# Mutating an antibody Fv against carbamoyl-phosphate synthase

The target was carbamoyl-phosphate synthase (glutamine-hydrolyzing) from Pseudomonadota, possibly a single domain of it.

Target sequence: MRSSPSHCRRRAAGKAALSGHDPAREGTVFVSVRNSDKEGIVPAVRHLLDQGFRVIATGGTQSYLAEQGLAVERVNKVAEGQPHIVDRIIDGDIALIFNTTEGWQSLLDSQSIRMAALASKVPYYTTAAASVAAAAAISAISPDRS

Starting Fv, numbered sequentially along each chain: VH: QVQLQQSDAELVKPGASVKISCKASGYDIRWDSIHWVKQKPEQGLEWIGYIIPLDDDIKYNEKFKGKATLTADKSSSTAYMQLNSLTSEDSAVYFCKMYTRSYWGQGTTLTVSS VL: DIVMTQSQKFMSTSLGNRVSVTCKASQNVSLLLAWFQQKPGQSPKTLIYSAFFRNSGVPDRFTGSGSGTDFTLTINNVQSEDLAEYFCQQEYGSPYTFGGGTKLEIK

Every structure and binding outcome here came from computation, and nothing was measured.

## 1. VL Y49R

We began in the framework, where VL Y49 lay against target R46, H47 and D50 and hydrogen-bonded to the last two. The binder bearing Y49R was predicted to engage the target far less tightly than the starting design, our initial template.

Arginine formed a salt bridge with target D50 and kept the bond to H47, but packed only against R46. Contacts to target E39 and P43 also disappeared. The new charge pair apparently could not replace a broad aromatic face.

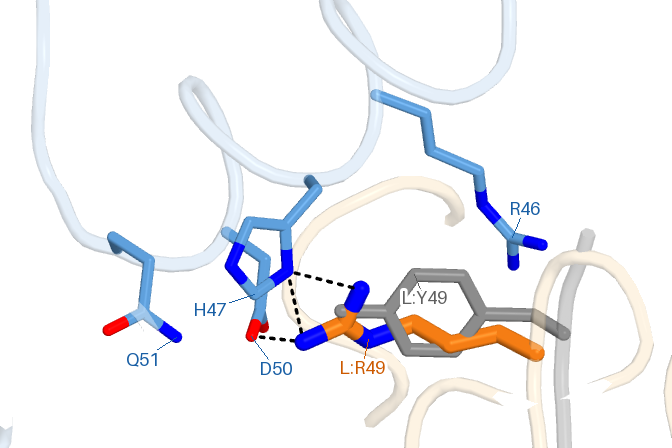
VL Y49R beside target R46, H47, D50 and Q51, with the old side chain gray, the new one orange and the target's residues blue. Each close-up shows one of several predicted models, with close polar atoms joined by dashes; some don't hold up in repeat predictions, and the text doesn't count them.

## 2. VH L54A

VH L54, in CDR-H2, rested against target E73. L54A on the target: a probable impairment, by prediction.

Alanine made no lasting contact, presumably because a methyl group was too short to reach. The template stayed.

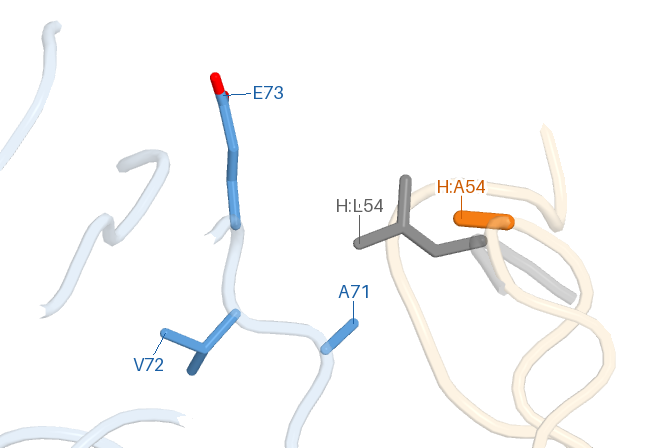
VH L54A with target A71, V72 and E73.

## 3. VL Y49F

Back at VL Y49, this mutation removed only the hydroxyl that bonded to target H47 and D50. Per the model, Y49F probably lowered affinity by a wide margin.

No reliable binding arrangement emerged, so we had no new contacts to read. Together with the arginine result, this suggested that the site needed both ring and hydroxyl. Tyrosine stayed.

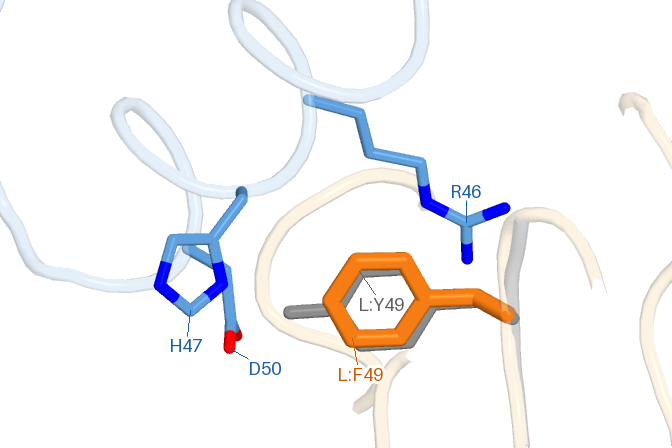
VL Y49F with target R46, H47 and D50.

## 4. VH D57L + VL L32Y

VH D57, in CDR-H2, only grazed target A66, while VL L32, in CDR-L1, sat against target V42 and P43. The predictions suggested that D57L + L32Y might render the binder more potent at binding than the template.

VH L57 now packed against target A66, a plausible gain from putting a nonpolar side chain beside a methyl group. VL Y32 touched target E39, V42 and Q68 and hydrogen-bonded to the E39 backbone. We could not divide the credit, and both mutations entered the template.

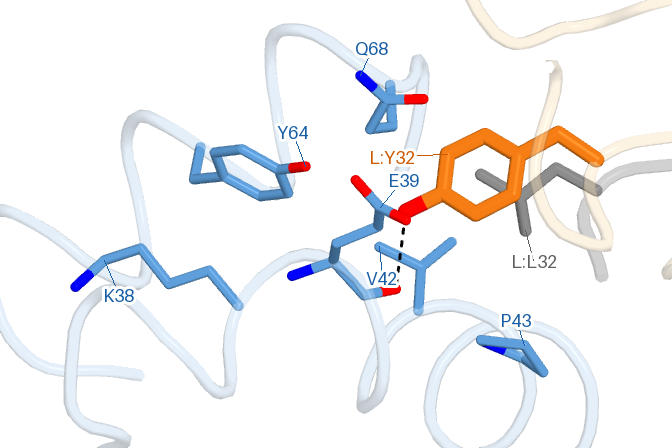
VL L32Y with target K38, E39, V42, P43, Y64 and Q68.

## 5. VL S56R

In CDR-L2, VL S56 touched target R145 and hydrogen-bonded to its backbone. The binder bearing S56R was expected to engage the target more tightly than the template did.

Arginine reached target D50 instead, making a salt bridge and a backbone hydrogen bond. Its length and charge likely suited that acid, though added VH contacts with target R46, Q62 and A71 may have contributed. S56R was carried forward.

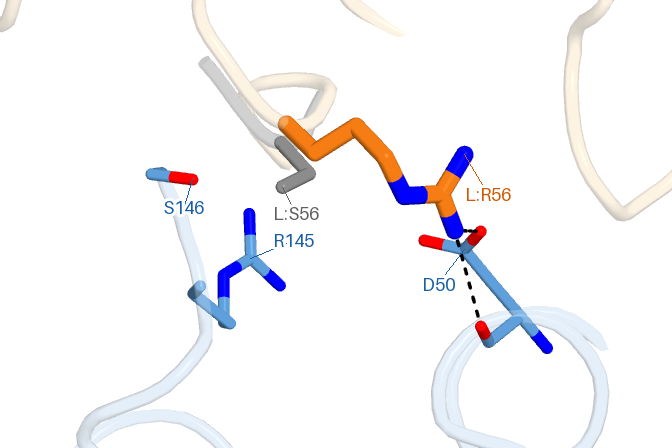
VL S56R with target D50, R145 and S146.

## 6. VH Y50P

VH Y50, in CDR-H2, hydrogen-bonded to the backbone of target A66 and E67 and lay against G69. The computed verdict on Y50P was a probable impairment.

Proline held no steady contact, and VH Y99 lost a hydrogen bond to target R46. Proline has neither tyrosine's reach nor its donor group, which likely explained the loss. We kept the template.

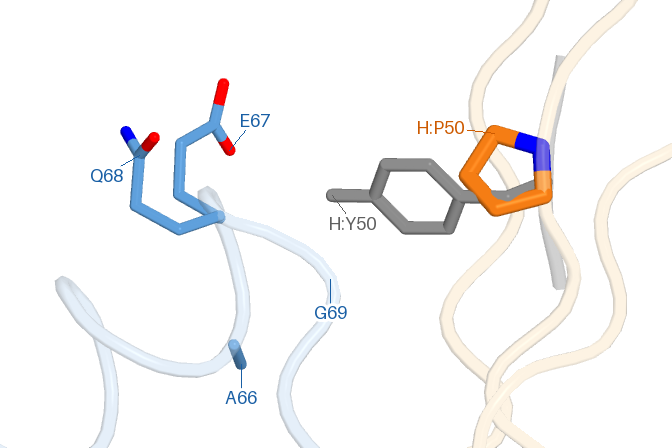
VH Y50P with target A66, E67, Q68 and G69.

## 7. VH K59Y

Farther along CDR-H2, VH K59 made a salt bridge with target E67 and a hydrogen bond to its backbone. Per the model, K59Y probably did not alter affinity appreciably.

Tyrosine made no persistent contact, so the lysine's interactions seemed dispensable, perhaps because exposed charge pairs compete with water. The mutation was not kept.

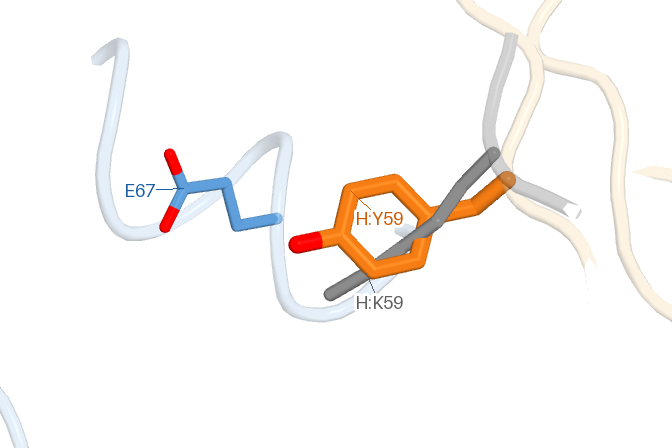
VH K59Y with target E67.

## 8. VH I52L

VH I52, also in CDR-H2, packed against target A66, G69 and A71. In the predictions, I52L appeared to make the binder more potent at binding than the template.

Leucine kept those partners and added target L70. VH S33 also settled against target G69, although VH L54 left E73. Moving the branch one carbon outward probably fitted this nonpolar loop better. I52L joined the template.

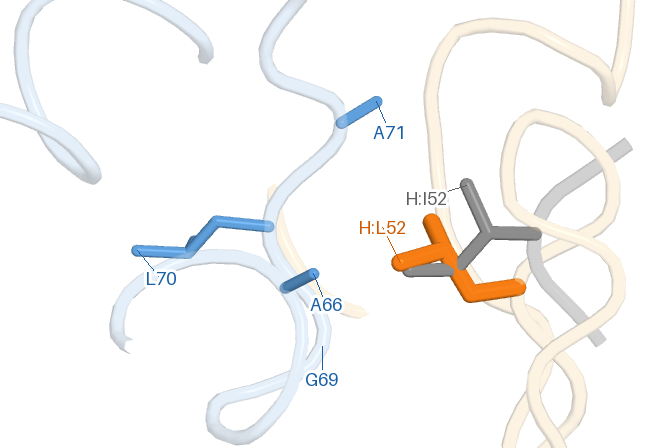
VH I52L with target A66, G69, L70 and A71.

## 9. VL S30D

VL S30, in CDR-L1, leaned on target E39. The binder bearing S30D was predicted to engage the target about as tightly as the template.

Aspartate placed a negative charge near that glutamate, and the contacts did not explain why this cost so little. Serine stayed.

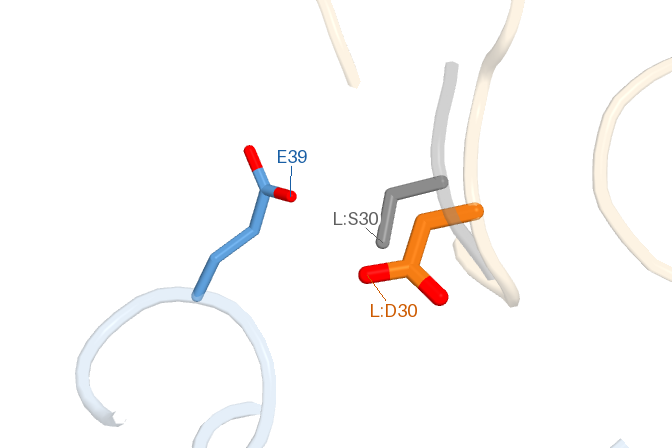
VL S30D with target E39.

## 10. VH Y50K + L52R

VH Y50 bonded to the backbone of target A66 and E67 and touched G69, while VH L52 covered target A66, G69, L70 and A71. Y50K + L52R on the target: a probable impairment, and a large one as modelled.

Lysine still bonded to the E67 backbone, and arginine bonded to and touched A66, but their packing against G69 through A71 vanished. VH W31 and L54 lost contacts too, and VH K97 now lay near the like-charged target R46. Charged chains probably suited this nonpolar patch poorly, though neither could be blamed alone. The template stood.

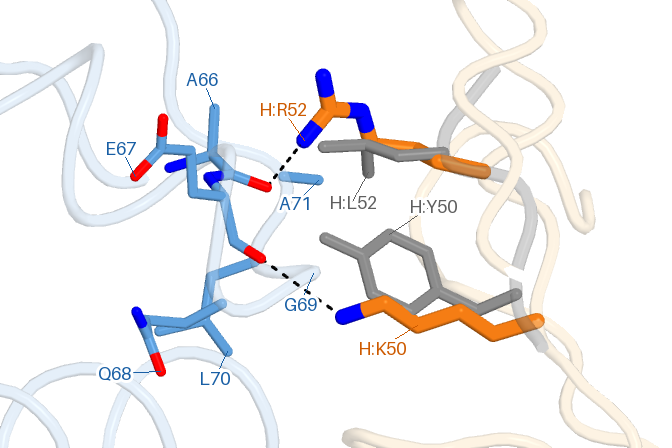
VH Y50K + L52R with target A66, E67, Q68, G69, L70 and A71.

## 11. VH Y103N

VH Y103, at the end of CDR-H3, had no stable contact with the target. Per the model, Y103N probably left affinity about where it was.

Asparagine made no steady contact either. Nearby VH R101 lost its hold on target D50, hinting that this interaction mattered little. The template was unchanged.

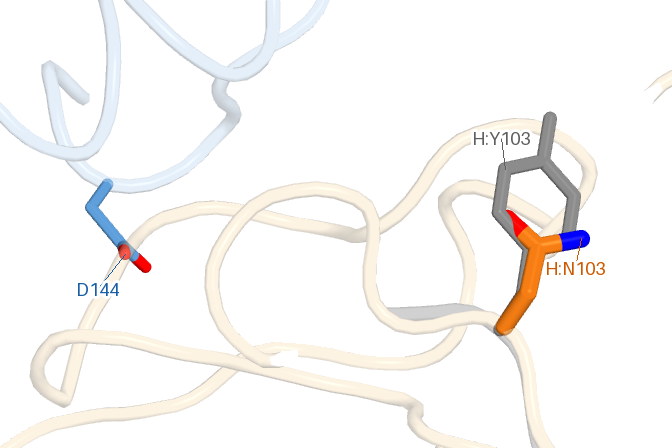
VH Y103N with target D144.

## 12. VH R101M

In the template's CDR-H3, VH R101 met target D50 through packing, a salt bridge and a backbone hydrogen bond. R101M was expected to leave the binder roughly as potent at binding as the template.

Methionine retained only the packing. The charge seemed unnecessary, possibly because the template already offered VL R56 to the same acid. Arginine stayed.

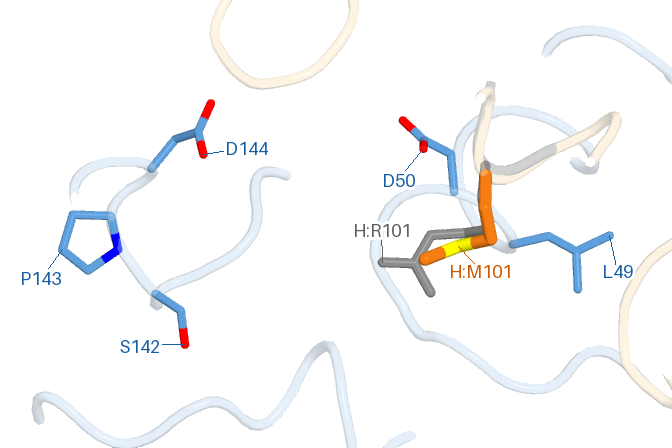
VH R101M with target L49, D50, S142, P143 and D144.

## 13. VH T100F + VL Y92M

VH T100, in CDR-H3, sat against target R46, L49 and D50. VL Y92, in CDR-L3, touched and hydrogen-bonded to target E39. The binder bearing T100F + Y92M was computed to engage the target far less tightly than the template.

Phenylalanine kept target R46 and L49 and traded D50 for L70 and A71, while VH R101 lost its packing and salt bridge with D50. Methionine touched E39 without bonding to it. Extra bulk, the missing hydroxyl or both could have been responsible. Neither mutation was kept.

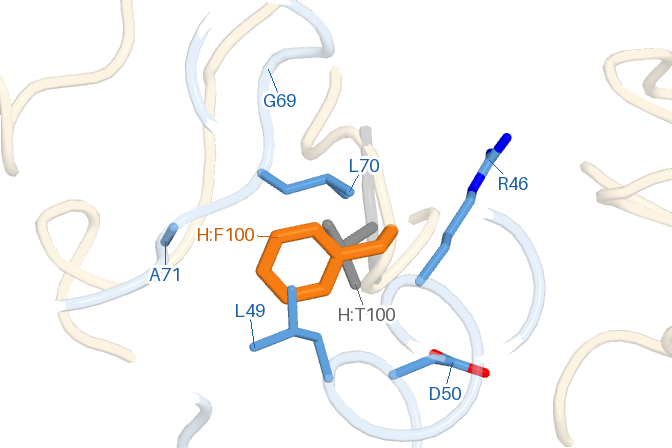
VH T100F with target R46, L49, D50, G69, L70 and A71.

## 14. VH Y103F

We returned to VH Y103, which had no regular partner on the target. The prediction for Y103F was a probable wash.

Phenylalanine, like asparagine, found no partner, as one would expect of a position outside the interface. Tyrosine stayed.

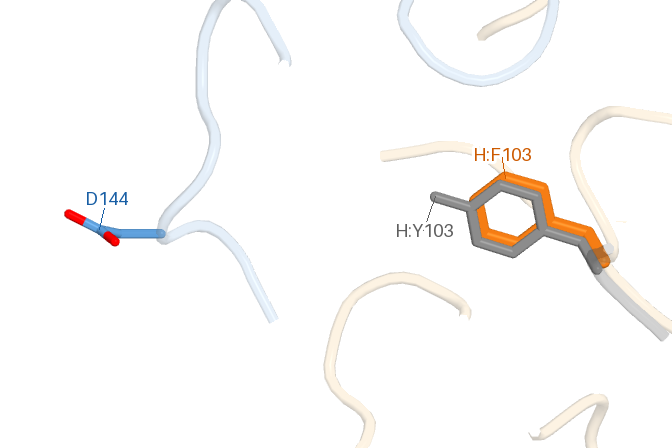
VH Y103F with target D144.

## 15. VH L57I + VL Y32L

VH L57 packed against target A66 and E67, while VL Y32 touched target E39 and V42 and bonded to the E39 backbone. Per the model, L57I + Y32L probably made little difference to affinity.

Isoleucine kept A66, and the restored leucine returned to target V42 and P43. This hinted that a nonpolar residue at VH 57 had mattered more in round 4 than the tyrosine, but neither was tested alone. The template stood.

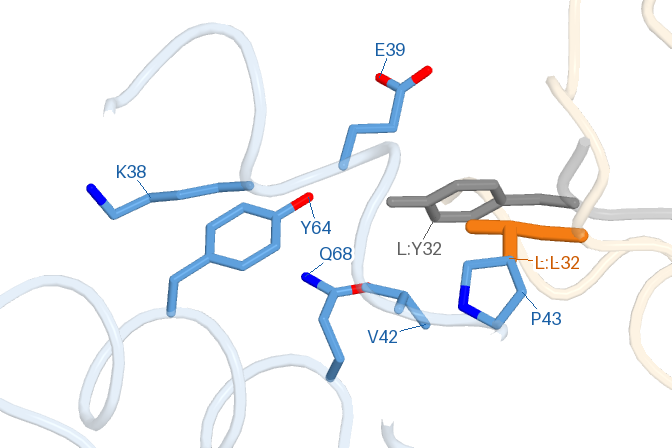
VL Y32L with target K38, E39, V42, P43, Y64 and Q68.

## What this target wanted

The best design came from round 8 and carried VH I52L + D57L and VL L32Y + S56R. It was predicted to bind far better than the start, with a confidently modelled interface.

Final Fv: VH: QVQLQQSDAELVKPGASVKISCKASGYDIRWDSIHWVKQKPEQGLEWIGYILPLDDLIKYNEKFKGKATLTADKSSSTAYMQLNSLTSEDSAVYFCKMYTRSYWGQGTTLTVSS VL: DIVMTQSQKFMSTSLGNRVSVTCKASQNVSLYLAWFQQKPGQSPKTLIYSAFFRNRGVPDRFTGSGSGTDFTLTINNVQSEDLAEYFCQQEYGSPYTFGGGTKLEIK

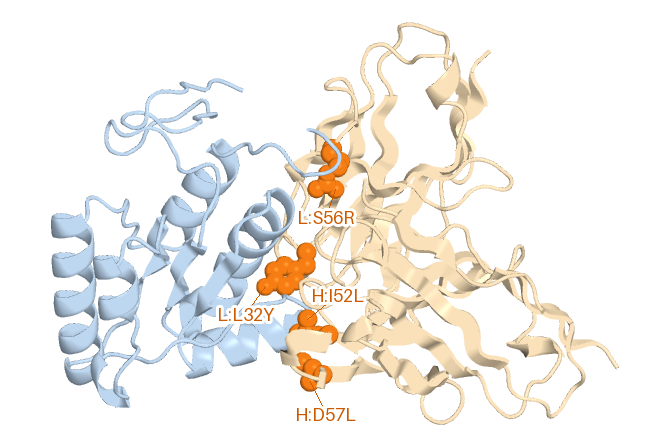
The whole final complex, with the target pale blue, the binder pale orange and side chains that differ from the start as orange spheres.

Along the target helix bearing R46, H47 and D50, the predictions favored tyrosine at VL 49 and arginine at VL 56. VH Y99 and VL E91 also held target R46, though neither was varied. Across target A66 through V72, they favored tyrosine at VH 50, leucines at VH 52 and 54, and a branched nonpolar side chain at VH 57. VL 30 and VH 59, 101 and 103 tolerated the substitutions tried, without predicted gain.

The predictions argued against removing the ring or hydroxyl of VL Y49, shortening VH L54, putting proline at VH 50, charging VH 50 and 52 together, or combining VH T100F with VL Y92M. Overall, they favored close nonpolar packing and well-placed tyrosine hydroxyls, with added charge only where it found a partner without sacrificing an aromatic contact.